A single aspartate, set in a helix, is the only acidic residue in this site on a HotDog ACOT-type domain-containing protein from Lactobacillaceae. Nearby lie a largely hydrophobic strand and histidine-bearing loops.

Target sequence: MKNAFYQVEMGDFFVSSGMLNHLNILHGGVLLKHCDSTVGVLANRYSQSRVLTVAIKNFNFACPAHVGDHIWFRVTLLKTGHHSMTFAVSIFSQGFEDSTATKIGEGLMVFVAVSEKLRPVLVKPYVVTDAEQQTKLNELMSKFDV

The starting design, a 70-residue minibinder: MGRVKSLDIVFSKDDDADDEEFYSLARAFLDNFFELDDTNGEWERYGAEFNFEFGPKYKVSVSVEIERDN

The predicted pose of the binder on its target:
């Protein structure tokens, strides 16, 4: 059975003044909360189940974001276990006057699929059979040491 | 201070631990970690490294490394 390479750009928002830390840049906790919600939607769609975060790994935030910046996420499903899904996340920012986006951070997130009673449920196997897509997936997994 | 060079938050439990309790605790921890305004700002500013054991069967590990200016 063939599965497609699962990558989506989503979860966009604009940085407002209420989202800043004491340095007047986007608060890291606010950014992570948006990221968690965004990847959770994809995990829910893939598994058709309630999902919960069990790891946030190897995240870095290389560049600050400021009021008015447009933020979004590129989310790629890397692999599945029996109940788990591992995603690579890239975070992009683009200022109002900027012609191009900047990657401001990246990392890994792991979700588990659960029932309404918070018990693990099975996740369908993630298999990518297209050679070009498998090569891209292998490059991402190597980058994040997965 | 600096930028976040690396951030890791990992939850684990013993195989025989109750799943419902574990996942409830993990969700609550993350919500709290994201929502604490001054405390969340502190890990972004000063970093963090700690391990918590929630009872005998559950663990959370947090590591935040900050990149310094020089």
């Amino acid at each position: 059975m063939k599965n497609a390479f699962y990558q989506v750009e989503m979860g966009d928002f604009f940085v407002s003044s209420g989202m800043l830390n004491h340095l007047n840049i986007l608060h890291g906790g606010v950014l992570l909360k948006h990221c968690d919600s965004t990847v959770g939607v994809l995990a829910n769609r893939y598994s058709q189940s309630r999902v919960l975060t069990v790891a946030i790994k190897n995240f870095n935030f290389a560049c600050p974001a400021h009021v008015g910046d447009h933020i979004w996420f590129r989310v790629t499903l890397l692999k599945t276990g029996h109940h788990s899904m591992t995603f690579a996340v890239s975070i992009f920012s683009q200022g109002f006057e900027d012609s191009t986006a900047t990657k401001i951070g990246e990392g890994l997130m792991v979700f588990v699929a659960v029932s309404e009673k918070l018990r693990p449920v099975l996740v369908k196997p993630y298999v990518v059979t297209d050679a070009e897509q498998q090569t891209k997936l292998n490059e991402l997994m190597s980058k994040f040491d997965v | 201070m600096g930028r976040v060079k690396s951030l890791d938050i990992v939850f684990s439990k013993d195989d025989d631990a109750d799943d419902e309790e574990f996942y409830s605790l993990a969700r609550a921890f993350l919500d709290n970690f994201f929502e604490l305004d001054d405390t969340n700002g502190e890990w972004e500013r000063y970093g963090a490294e700690f391990n918590f054991e929630f009872g005998p069967k559950y663990k959370v590990s947090v590591s935040v490394e900050i990149e310094r200016d020089n």

All structures and outcomes here are computed, and none is measured. Each mutant is made from the reference, the best design so far, and compared with it.

## Lysine at position 34

What does Phe34Lys do in the binder's first helix? It is predicted to be strongly deleterious. The phenylalanine rests against the target's Leu32, Lys33, Asp36 and Ile56. Lysine trades that packing for a salt bridge to Asp36, while binder Arg27 loses its own bridge to Asp36 and binder Glu35 its bridge to Lys33. The new ion pair seems poor compensation for the ring.

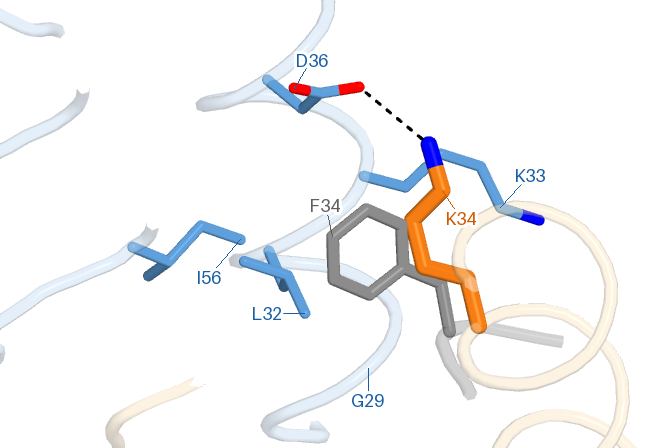
Phe34Lys beside target Leu32, Lys33, Asp36 and Ile56, with the old side chain gray, the new one orange and target residues blue. These views use one predicted model apiece and draw its polar contacts as dashes; the text counts only contacts that most of the models share.

## Aspartate at position 34

How does the opposite charge, Phe34Asp, fare? This too is predicted to be highly deleterious, and the binder finds no reliable placement. Since both charges do badly, the likely common cause is loss of the ring's nonpolar surface against target Leu32 and Ile56.

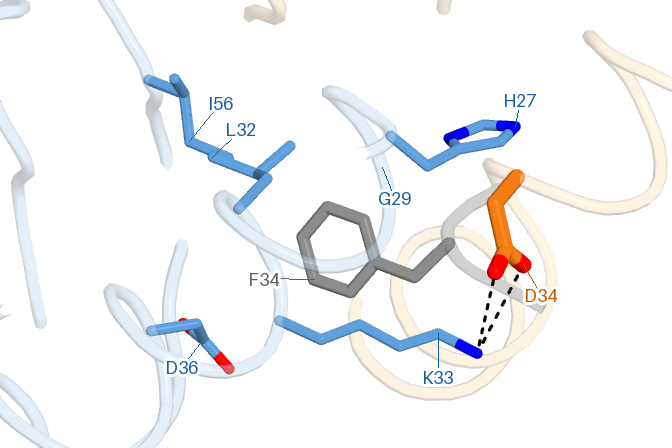
Phe34Asp among target Leu32, Lys33, Asp36 and Ile56.

## Threonine at position 40

What follows from Asn40Thr in a binder loop? The substitution is predicted to be beneficial, and the mutant becomes the reference. Asparagine lies against target His27, whereas threonine has no lasting target contact. However, binder Leu36 gains a backbone hydrogen bond to His27, Asp38 bonds to target Asn21, and Phe34 reaches target Gly29. Some packing by binder Leu7, Ile9 and Arg27 is lost. The branched threonine may help indirectly, by reshaping the loop.

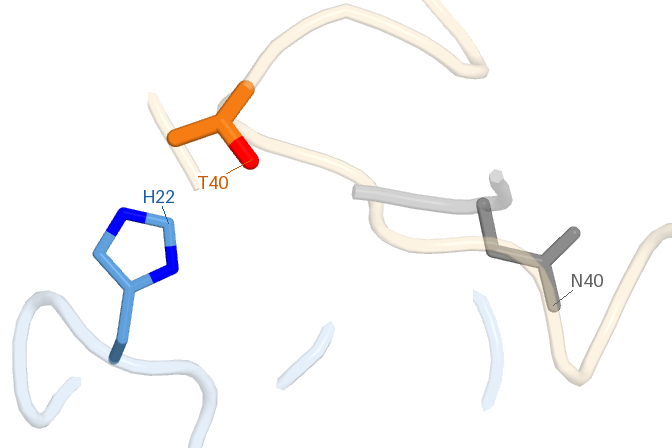
Asn40Thr near target His22, with the old binder laid onto the new pose.

## Lysine at position 7

What is the effect of Leu7Lys in the binder's first strand? The prediction is strongly deleterious, with no dependable pose. Leucine nestles against target Leu32 and Ile56 while its backbone pairs with Asn58 and Phe59. Lysine could offer the same backbone bonds, so the trouble is probably its charge in hydrophobic surroundings.

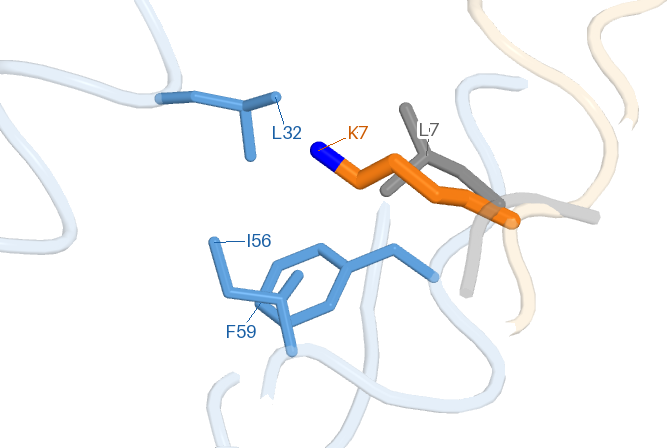
Leu7Lys laid onto the earlier pose, beside target Leu32, Ile56 and Phe59.

## Serine at position 36

How does the binder's loop respond to Leu36Ser? A deleterious effect is predicted. The leucine's backbone hydrogen-bonds to target His27, which serine only grazes. Binder Asp38 also loses its bond to target Asn21 and its packing against His27, although Leu7, Ile9 and Glu44 gain contacts. The larger side chain may help hold the loop in position.

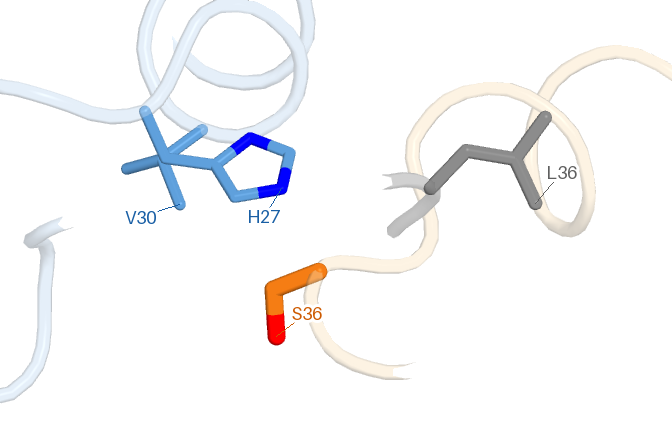
Leu36Ser near target His27 and Val30, with the old binder laid onto the new pose.

## Positions 11 and 30

What happens when Phe11Tyr is combined with Leu30Trp? Together they are predicted to be severely deleterious, leaving the binder's placement uncertain. In the reference, Phe11 pairs its backbone with target Val54 and packs against it, while Leu30, in the first helix, lies against target Thr53. Both replacements are larger and could crowd this strand, but the pair cannot show how much each contributes.

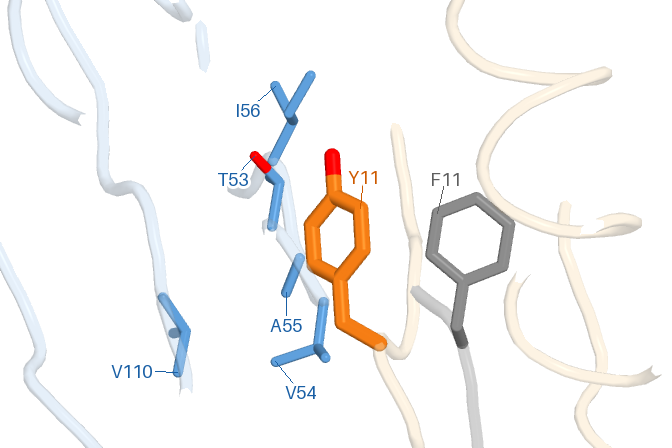
Phe11Tyr laid onto the earlier pose, beside target Thr53, Val54, Ala55 and Ile56.

## Positions 32 and 48

What comes of Asn32Glu and Ala48Glu, one in each binder helix? The pair is predicted to be beneficial, and both are carried forward. Neither position touches the target consistently, before or after. Elsewhere, binder Met1 gains contact with target His22, and Arg3 with Ile25 and Phe61, while Val4 and Leu7 give up some strand pairing. These shifts offer no clear explanation, and neither glutamate can be credited alone.

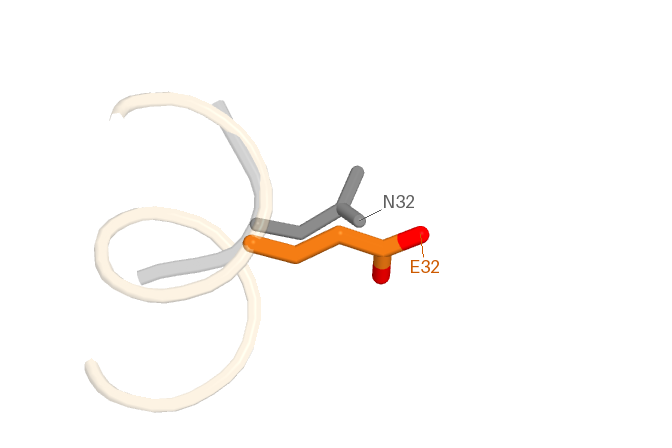
Asn32Glu, with no target residue close enough to be drawn.

## Phenylalanine at position 23

What does Tyr23Phe change in the binder's first helix? It is predicted to be neutral, so the reference keeps tyrosine. That ring sits against target Leu52, Val54, Val112, Val114 and Pro120. Phenylalanine retains these neighbors and also meets Leu118. This hydrophobic patch appears to suit either ring, with little role for the hydroxyl.

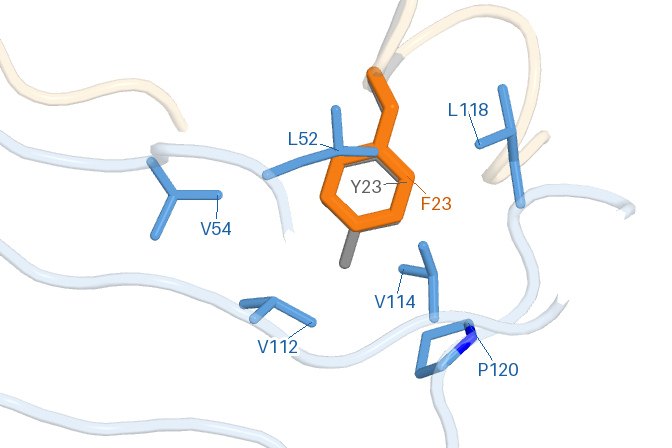
Tyr23Phe among target Leu52, Val54, Val112, Val114, Leu118 and Pro120.

## Asparagine at position 35

How does Glu35Asn play out in the same helix? Removing this charge is predicted to be deleterious. The glutamate's salt bridge to target Lys33 becomes a hydrogen bond, and binder Met1 and Arg3 lose packing against the target's His22, Leu23 and Ile25. A neutral amide is probably a poorer partner for the lysine, though the distant losses may contribute.

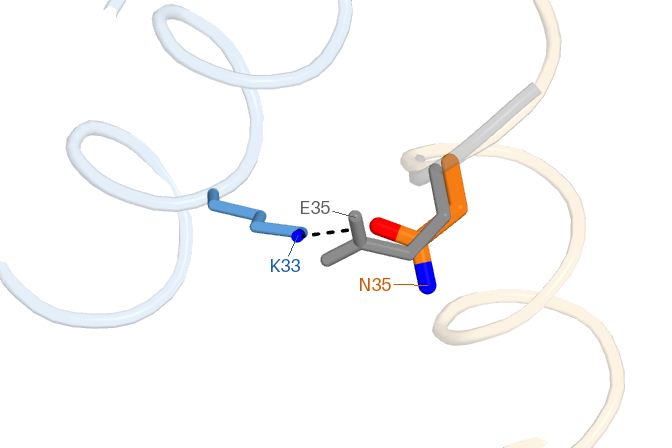
Glu35Asn beside target Lys33.

## Positions 8 and 34

What do Asp8Trp and Phe34His do together? The predicted effect is strongly deleterious, and no credible pose emerges. Binder Asp8 lies along target Lys57 and hydrogen-bonds to the backbone of Asn58, while Phe34 covers target Gly29, Leu32, Lys33 and Ile56. A smaller, more polar ring at 34 would fit the earlier losses there, but the bulky tryptophan could also be responsible.

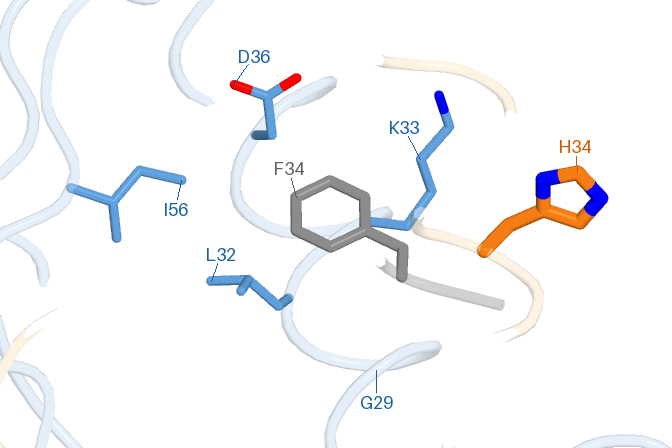
Phe34His among target Gly29, Leu32, Lys33, Asp36 and Ile56.

## Positions 1 and 7

What results from Met1Trp with Leu7Tyr? This mutant is predicted to be highly deleterious. Methionine touches target His22 and Leu23; tryptophan instead lies against Gly28, Phe61, Cys63 and Pro64 and bonds to the Cys63 backbone. Tyrosine keeps leucine's contacts with target Leu32 and Phe59 and adds Phe61. Meanwhile binder Arg3 loses its hold on target Ile25, Ala62 and Pro64. The tryptophan may displace that arginine, though neither substitution is tested alone.

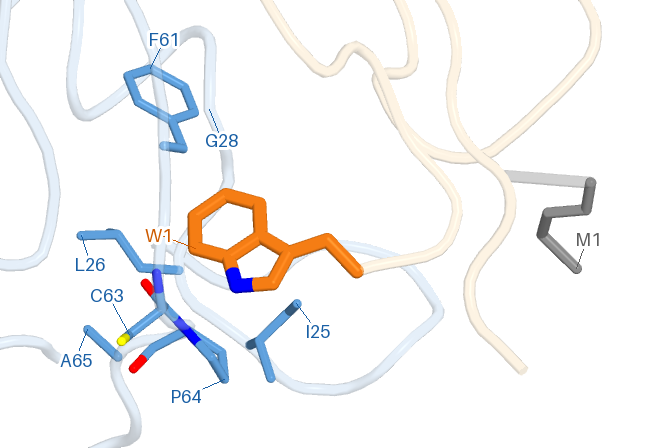
Met1Trp near target Gly28, Phe61, Cys63 and Pro64, with the old binder laid onto the new pose.

## Tyrosine at position 11

What does Phe11Tyr do by itself? Even alone, it is predicted to be strongly deleterious. Tyrosine preserves the backbone pairing and packing with target Val54, and only binder Arg3's contact with target Pro64 disappears. The contacts do not account for so large a penalty; perhaps the hydroxyl is buried without a partner. This substitution could be enough to explain the earlier result with Leu30Trp.

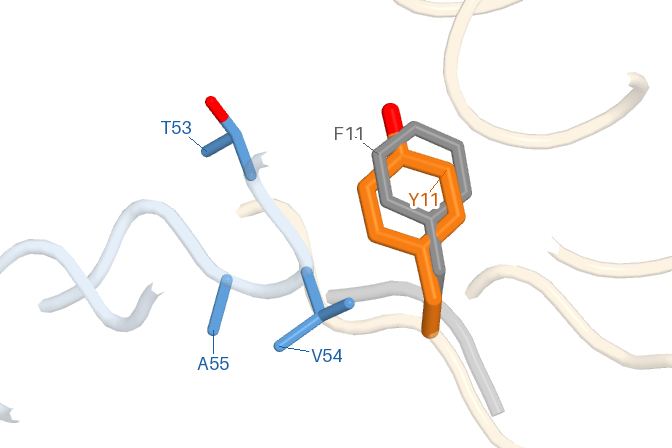
Phe11Tyr beside target Thr53, Val54 and Ala55.

## Threonine at position 8

How does Asp8Thr affect the binder's first strand? The outcome is predicted to be neutral, and aspartate stays. Threonine likewise lies along target Lys57 and hydrogen-bonds to the Asn58 backbone. A small polar side chain seems sufficient here, even without a negative charge beside the lysine.

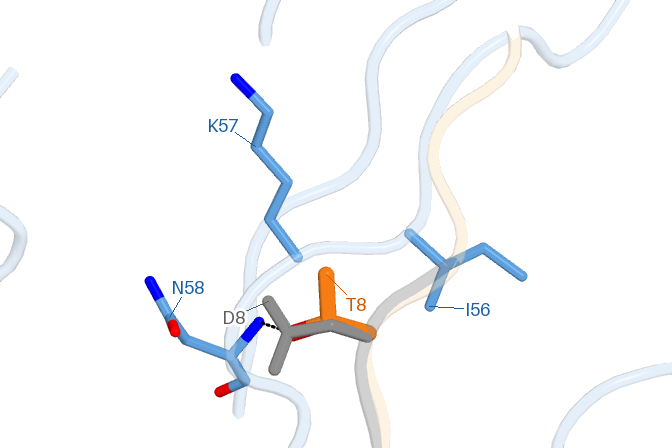
Asp8Thr beside target Ile56, Lys57 and Asn58.

## Glutamine at position 20

What is the consequence of Glu20Gln in the binder's first helix? A deleterious result is predicted. Both side chains pack against target Leu118. Binder Val4 and Leu7 regain strand pairing, while Met1 and Arg3 lose contacts. The local packing does not explain the decline. Weaker attraction to nearby target Lys117 is possible, although no salt bridge appears.

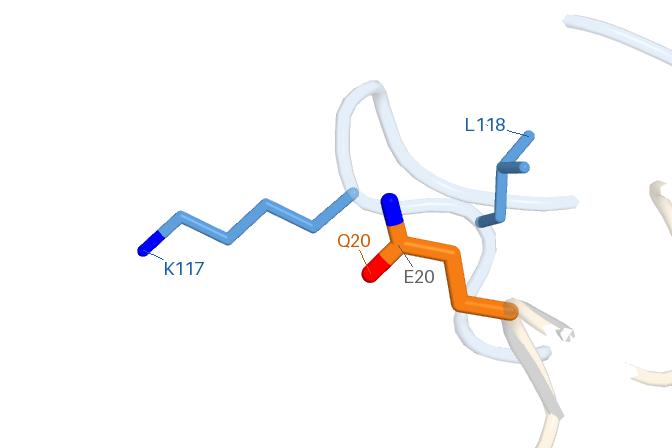
Glu20Gln near target Lys117 and Leu118.

## Valine at position 33

What does Phe33Val do in that helix? It is predicted to be beneficial, and valine enters the reference. Neither side chain stays in contact with the target. Elsewhere, binder Ile9 loses packing against target Ile56, and Asp37 loses a hydrogen bond to target His22. The contacts leave the gain unexplained; it may arise within the binder's own fold.

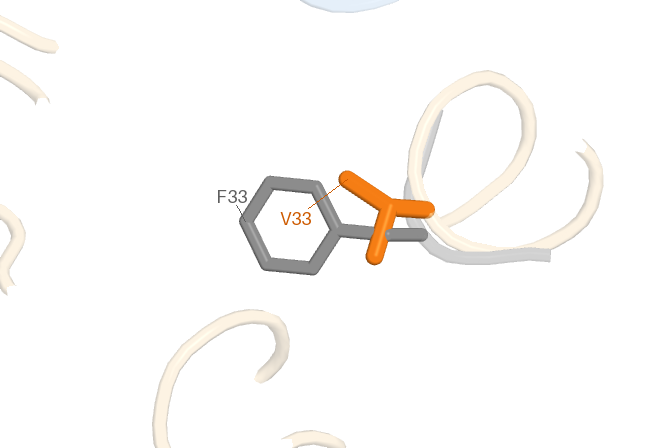
Phe33Val, with no target residue close enough to be drawn.

## Tyrosine at position 9

How does the binder's first strand respond to Ile9Tyr? The substitution is predicted to be severely deleterious, and the complex has no trustworthy pose. Isoleucine pairs its backbone with target Ile56. Tyrosine's larger, polar-tipped ring probably fits poorly here and disrupts the pairing of the strands.

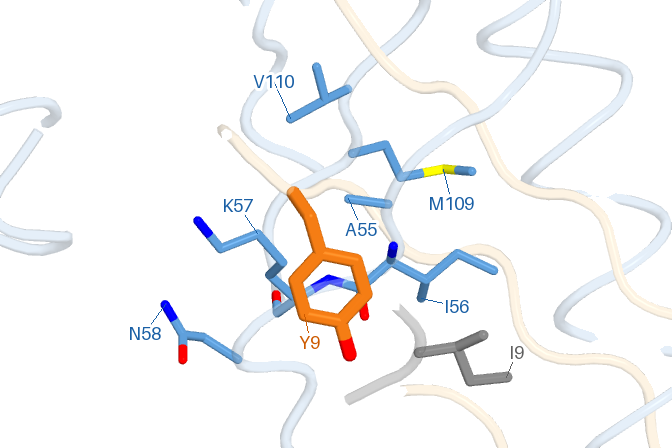
Ile9Tyr laid onto the earlier pose, near target Ala55, Ile56, Lys57 and Asn58.

## What the target wants

The best design overall carries Asn32Glu, Phe33Val, Asn40Thr and Ala48Glu: MGRVKSLDIVFSKDDDADDEEFYSLARAFLDEVFELDDTTGEWERYGEEFNFEFGPKYKVSVSVEIERDN

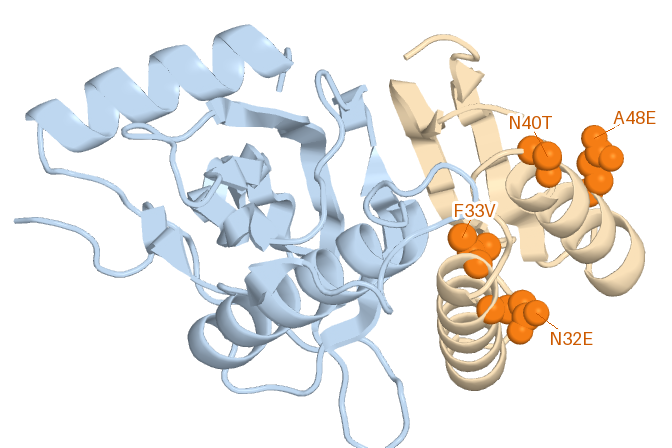
The whole final complex, with the target pale blue, the binder pale orange and side chains that differ from the start as orange spheres.

This design is predicted to be far better than the start, with a confidently modelled interface. None of its new side chains holds a steady target contact when introduced, so the gains appear indirect.

The predictions favor a binder strand paired with the target's Val54 to Phe61 stretch, with leucine at binder position 7, isoleucine at 9, phenylalanine at 11 and a small polar residue at 8. On the first helix, they favor tyrosine or phenylalanine at 23 for the hydrophobic patch around target Leu52, and phenylalanine at 34 against target Leu32. Glutamate is preferred to the amides tried at 35, opposite target Lys33, and at 20. In the loop, binder Leu36 and Thr40 go with a hold on target His27 and Asn21.

The predictions disfavor lysine at binder position 7, either charge at 34, tyrosine at 9 or 11, and serine at 36. Tryptophan appears only in strongly deleterious pairs, so its own cost remains unknown.